Q: The target is a DUF4440 domain-containing protein from Janthinobacterium, possibly one domain of it: MLACAAFCLQADAAEPTLEATIVALDAKAFDAFNHCADAGRLQEHASYFARDVEFYHDQGGVTWNRDAMLANTQQHVCGKFRREIVAGSQRVYPIQDFGAIEQGSHRFCQFDTGSCDGLADFTIIWKQSPAGWHMTRVLSYGHRANK

The starting design is a 94-residue minibinder: VMEFSIRQLRRIIRRLRRVLREMRERGDKEAAKKLEKLLKELIRAAKELEKNEGSEKAEELQKEINNILDEISDLLRKRPGYAGYIYKLGIFQF

Here is the predicted structure of the unmutated complex.
């Protein structure tokens, strides 16, 4: 019966690729970032990071842990700026026995003006553990005007 | 509150002096006055921080510095000709 074989093939779909997994995690983590003026959302964003995450910014230097990163975000970002992925820019690669590399480009937009004046490239090192996926190293670099 | 090192603050101050020069060159007198006042406050607070590293006063100075930087960010982001600079000052970690 040929119809049974076709339906069996379709029923076997659904396991996400590594790329789909990381893209979805990035989207959730930064949806929380983009709403971090709202109660609980900064802590939701924080839950996607290792406590000892390091954040390397080509213009700002290094933030050495999650608490320092979140303090900067709370003070200077929440309610003012949002982050957007540049469509089609994401690349995801496995790190054997550890997690994943995510690369891409992102832009930064203001809520009140709607202006998206900043553009940068990024690299994120994701670690997989029994507790889930967490960002351990974040690099944001090549900050330039968004044309 | 994020803690800024003296080296980070010197870099931010240098970058803000470039923005102030551009405001003056463009004839933006009101914006230049506002930025100059905030920059003088930032320089004073950074000098006091350098003198008081490791003390309880340093925590208060870091809070003051963060507030001044937030005011500077708000000044620049709300003016279309200057909003692009905020991403290159070194205030944000994103």

A: Every structure and outcome here is a model prediction, not a measurement.

Q: Round one makes R77H and K88Y. Binder Arg77 contacts target Lys80, Phe81 and Gln110 and salt-bridges to Asp112; binder Lys88 rests against target His143. Is affinity gained or lost?

A: Predicted affinity falls sharply. His77 still reaches target Gln110 and Asp112 but loses Lys80, Phe81 and the salt bridge, while Tyr88 shifts to target Arg144. Histidine may be too short and too weakly charged.

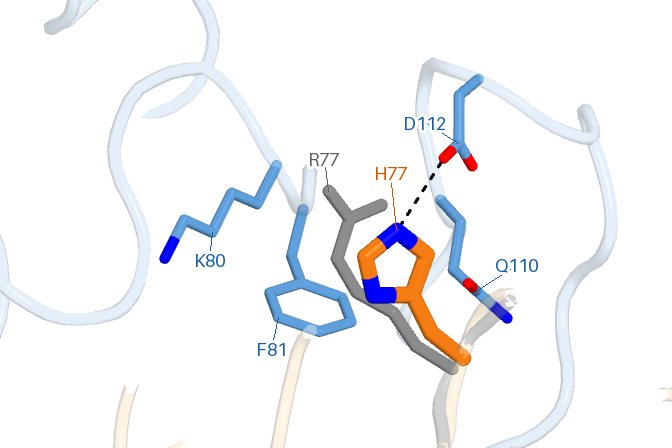
R77H beside target Lys80, Phe81, Gln110 and Asp112, with the old side chain gray, the new one orange and the target's residues blue. Only one of the repeated predictions is pictured each time, with dashes for its possible hydrogen bonds; the discussion ignores those that don't recur across predictions.

Q: How do R11M and K88R change affinity? Arg11 grazes target Gln59, and Lys88 meets His143.

A: They probably raise it, and this becomes the baseline. Met11 has no lasting target contact and Arg88 stays against His143, so the contacts don't explain the gain.

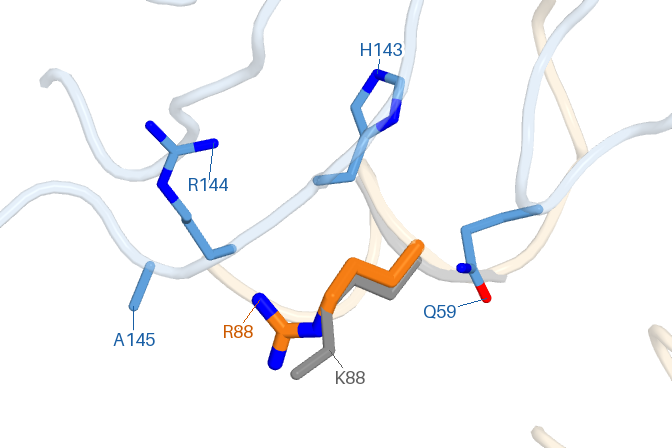
K88R near target His143 and Arg144.

Q: A83L replaces a residue skimming target Gln110 and Asp117, and R88Q the arginine against His143. Gain, loss or neutral?

A: A large predicted loss. Leu83 settles against Asp117, but Gln88 only brushes His143 and its neighbors. Weaker packing there, or a greasy group beside a carboxylate, could be responsible.

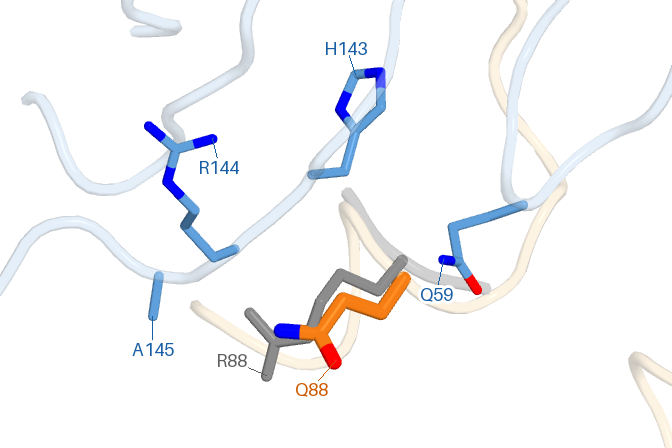
R88Q near target Gln59 and His143.

Q: Val1 lightly touches target Ala71 and Gln75, and Arg77 bonds to Gln110 and Asp112. Do V1A and R77K bind more tightly than the baseline?

A: No, far less tightly in the prediction, with no reliable placement on the target. Lysine keeps the charge, so arginine's broad hydrogen-bonding tip may matter, though V1A could contribute.

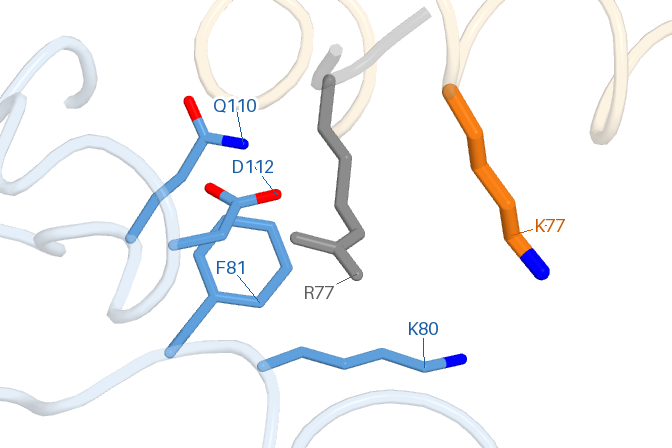
R77K near target Gln110 and Asp112.

Q: What about Y87V with I91S? Tyr87 covers target Phe81, Phe108, Asp117 and Gly118; Ile91 leans on His76, its backbone bonding to Asn72.

A: The variant is expected to lose much affinity, and its position becomes uncertain. Both substitutions shrink side chains that probably supply important packing.

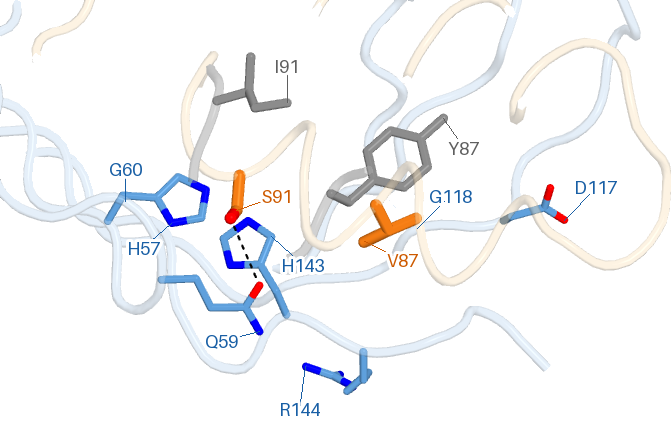
Y87V and I91S, with target His57, Asp117 and Gly118.

Q: How do V1A, S73K and I91A affect affinity? Val1 skims target Ala71 and Gln75, Ser73 grazes Phe81, and Ile91 meets His76.

A: They probably lower it greatly, leaving no trustworthy complex. Trimming Ile91 is again a suspect, but it isn't isolated.

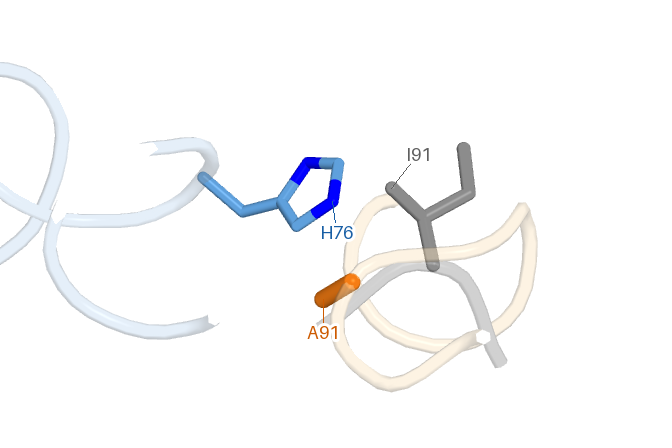
I91A beside target His76.

Q: Label D70Q, D74Y and R88Q together. Both aspartates salt-bridge to target Lys80, and Arg88 lies against His143.

A: A large computed loss. Gln70 makes only glancing contacts and Tyr74 none that persist, while Gln88 meets His143 and Arg144. Losing both charge partners of Lys80 is a plausible cause.

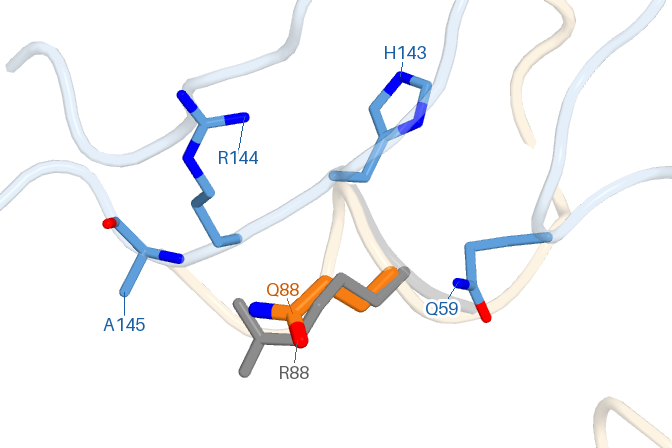
R88Q near target His143 and Arg144.

Q: Is binding tighter with R77N and R88F, replacing the arginines at target Asp112 and His143?

A: No, it is predicted to be much weaker, with no dependable binding arrangement. Asparagine lacks the reach and charge for the Asp112 salt bridge; the part played by Phe88 is unclear.

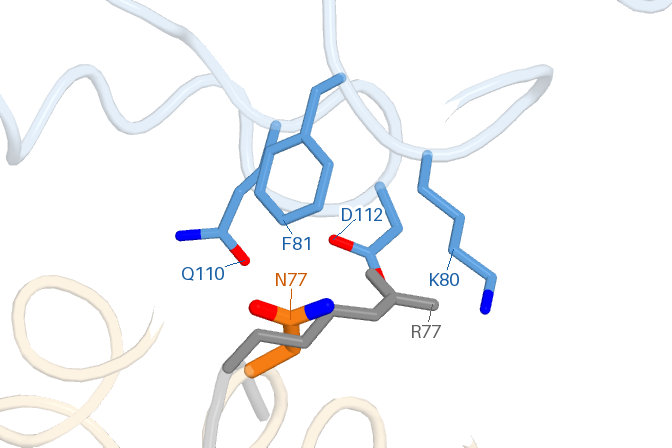
R77N near target Gln110 and Asp112.

Q: Do R77K, F92N and Q93L gain or lose affinity? Arg77 pairs with target Asp112, Phe92 contacts His76 and Phe81, and Gln93 meets Phe55 and Thr63 and bonds to Gly60 and Asn72.

A: They lose heavily in the prediction, which cannot settle on a complex. A polar residue at 92 and a nonpolar one at 93 may both suit their surroundings poorly, and Arg77 is gone too.

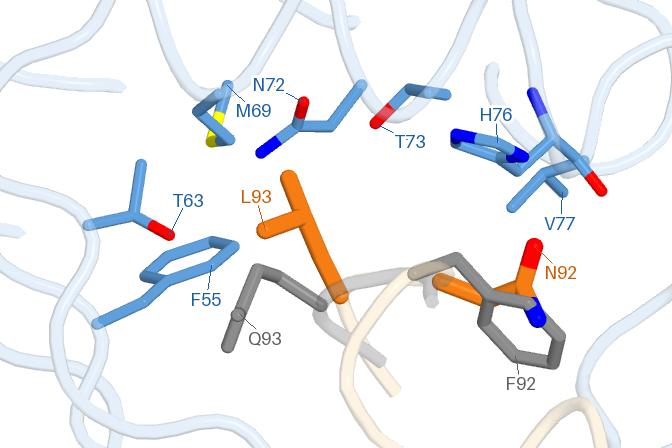
Q93L and F92N among target Phe55, Thr63, Asn72 and His76.

Q: What do M2Y and M11R do? Met2 rests on target Asn72, while Met11 has no regular partner.

A: They probably raise affinity, and both enter the baseline. Tyr2 spreads across target Ala68, Ala71 and Asn72 and hydrogen-bonds to Thr63; the restored Arg11 just brushes Gln59. The wider footprint of tyrosine is the likelier explanation.

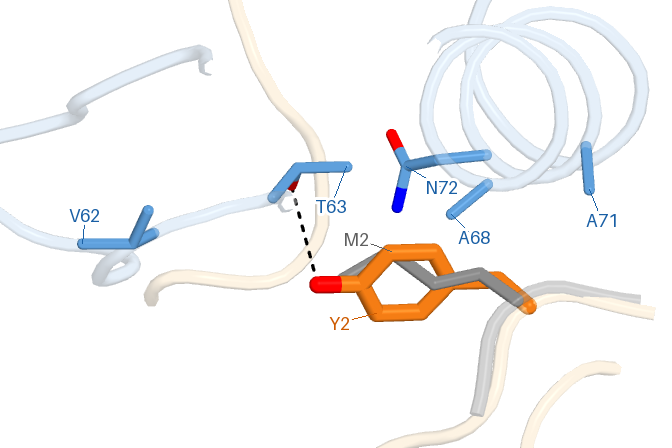
M2Y beside target Thr63, Ala68, Ala71 and Asn72.

Q: Gain, loss or neutral for L69E and R77H? Leu69 grazes target His76, and Arg77 spans Lys80, Phe81, Gln110 and Asp112.

A: A steep predicted loss. Glu69 still only grazes His76. His77 keeps Gln110 and Asp112 but, as in round one, gives up the salt bridge, Lys80 and Phe81, which may account for the drop.

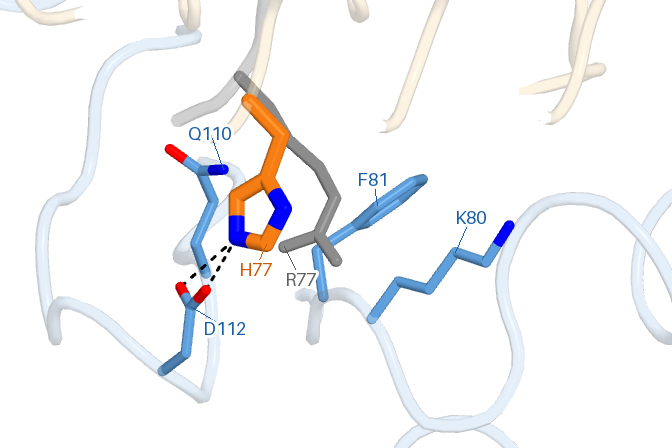
R77H near target Phe81, Gln110 and Asp112.

Q: Do Y87F, F92L and F94I tighten binding? Tyr87 covers the target patch around Phe108 and bonds to that residue's backbone. Phe92 meets target Val77 and Phe81, and Phe94 sits among Phe33, Val77, Phe81 and Phe108.

A: Yes, binding is modelled as tighter, giving a new baseline. Phe87 keeps the packing without the hydrogen bond. Leu92 contacts His76 and Phe81, its backbone bonding to His57. Ile94 lets go of Phe81 but retains the rest, including backbone bonds to target His57, Ser140 and His143. Smaller hydrophobic groups may fit more comfortably, though no single substitution can be credited.

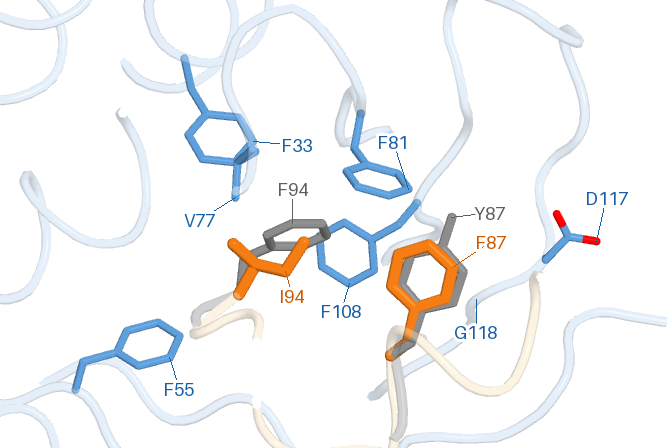
F94I and Y87F among target Phe33, Val77, Phe81 and Phe108.

Q: Is affinity gained or lost with E41Q, G90N and I94W? Glu41 makes no consistent contact, Gly90 skims target Gln59 and Gly60, and Ile94 occupies the Phe33 pocket.

A: Much is lost, by prediction. Gln41 stays clear of the target and Asn90 bonds to Gly60. Trp94 reaches further target residues, including Phe30 and Phe49, but binder positions 92 and 94 both lose their backbone bonds to His57. The large ring may displace the binder's tail.

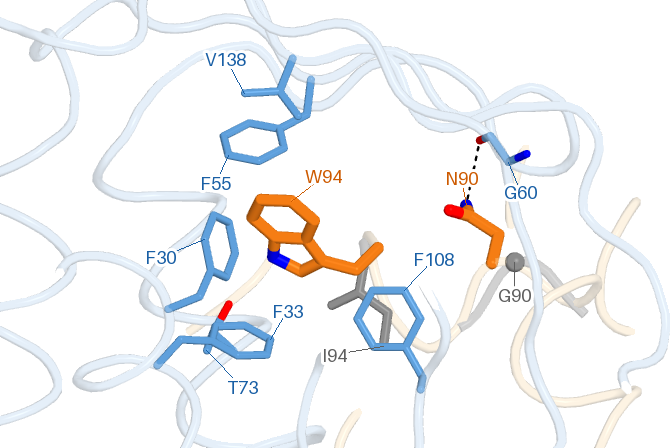
I94W and G90N with target Phe30, Phe33, Gly60 and Phe108.

Q: How do N67V, L69N and F87T change affinity? Asn67 bonds to target Gln75, Leu69 brushes His76, and Phe87 lies over Phe81 and Phe108.

A: They probably lower it substantially. Val67 forfeits the hydrogen bond, Asn69 remains marginal, and Thr87 leaves the aromatic patch for target His143. As with valine, a small residue at 87 seems unable to cover that surface.

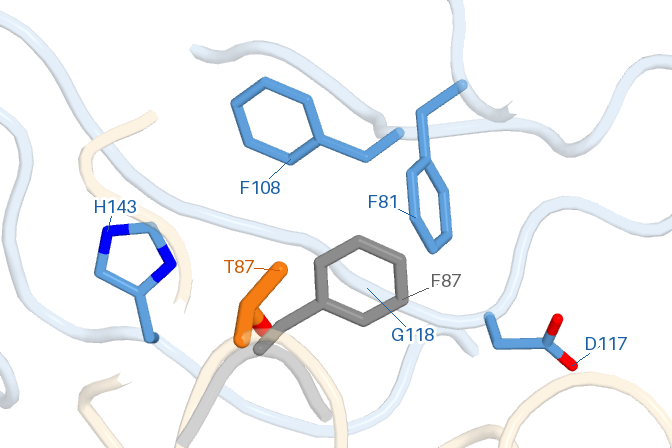
F87T near target Phe81, Phe108 and His143.

Q: How would you label F4H with I94L? Phe4 lightly touches target Asn72 and His76; Ile94 meets Phe33, Val77 and Phe108.

A: About neutral in the prediction, so the baseline stays. Leu94 reproduces the isoleucine's contacts. His4 bonds to His76, while other hydrogen bonds come and go, perhaps cancelling out.

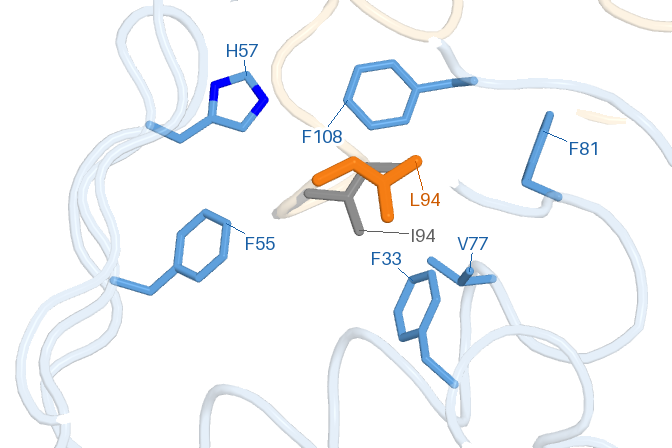
I94L among target Phe33, Val77 and Phe108.

Q: Does I94L, in that same pocket, bind more tightly when paired with R77Q, replacing the partner of target Asp112?

A: No, less tightly, as computed. Leu94 again holds its contacts, while Gln77 touches Phe81 and Gln110 without the hydrogen bonds or salt bridge. Since Leu94 was tolerated alongside F4H, R77Q is the likelier cause.

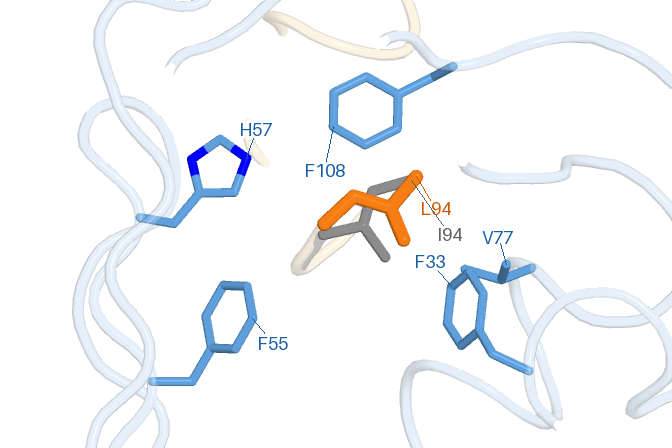
I94L with target Phe33, His57 and Phe108.

Q: Do N66R and I94Y gain or lose affinity? Asn66 bonds to target His76, and Ile94 fills the pocket while its backbone bonds to His57.

A: The prediction is a large loss. Arg66 merely skims Gln75 and His76. Tyr94 reaches target Phe30, Phe55 and Met69 but, like tryptophan, loses Val77 and the His57 bond. Its hydroxyl may be awkward in this nonpolar pocket.

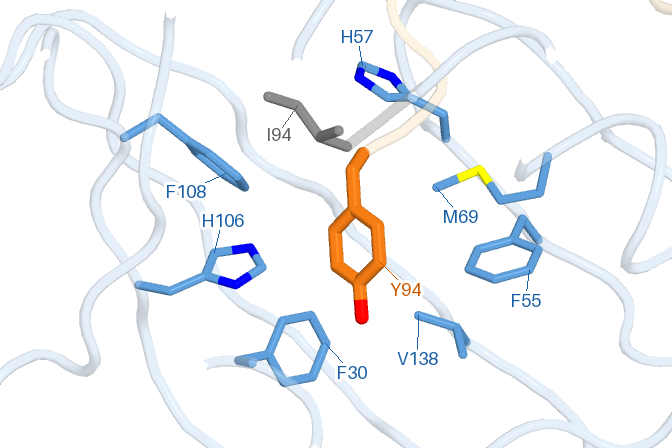
I94Y among target Phe30, Phe55, His57 and Met69.

Q: Which design is best overall?

A: The round twelve baseline, carrying M2Y, Y87F, K88R, F92L and F94I. It is predicted to bind far better than the start, with a confidently modelled interface: VYEFSIRQLRRIIRRLRRVLREMRERGDKEAAKKLEKLLKELIRAAKELEKNEGSEKAEELQKEINNILDEISDLLRKRPGYAGYIFRLGILQI

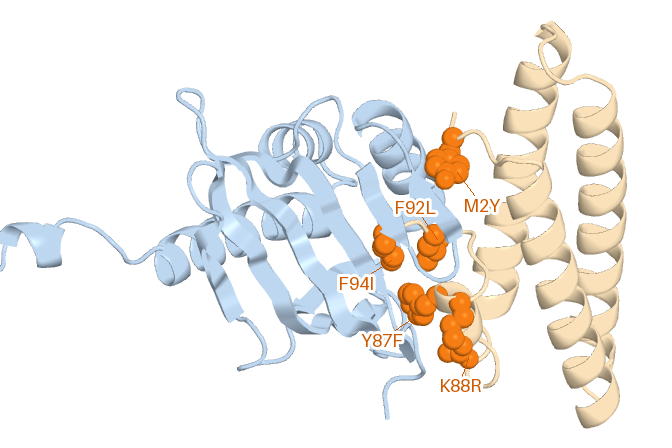
The final complex, target pale blue and binder pale orange, with side chains that differ from the start as orange spheres.

Q: What does this target want from a binder?

A: The predictions favor a tail ending in isoleucine or leucine at 94, tucked among target Phe33, Val77 and Phe108, with backbone bonds to His57, Ser140 and His143. Binder Ile91 and Leu92 supply hydrophobic packing around target His76, and Gln93 sits by Phe55 and Asn72. Position 87 favors an aromatic ring over target Phe81 and Phe108.

Around that core, they favor binder Arg77 reaching target Gln110 and Asp112, Asp70 and Asp74 pairing with Lys80, and Asn66 and Asn67 bonding to His76 and Gln75. The best design also has Tyr2 at target Thr63 and Arg88 at His143.

Substitutions always came in combination, so individual blame is inferred. Still, the predictions argue against replacing Arg77, even with lysine, shrinking 87 or 91 to small side chains, removing both aspartates, or putting tryptophan or tyrosine at 94.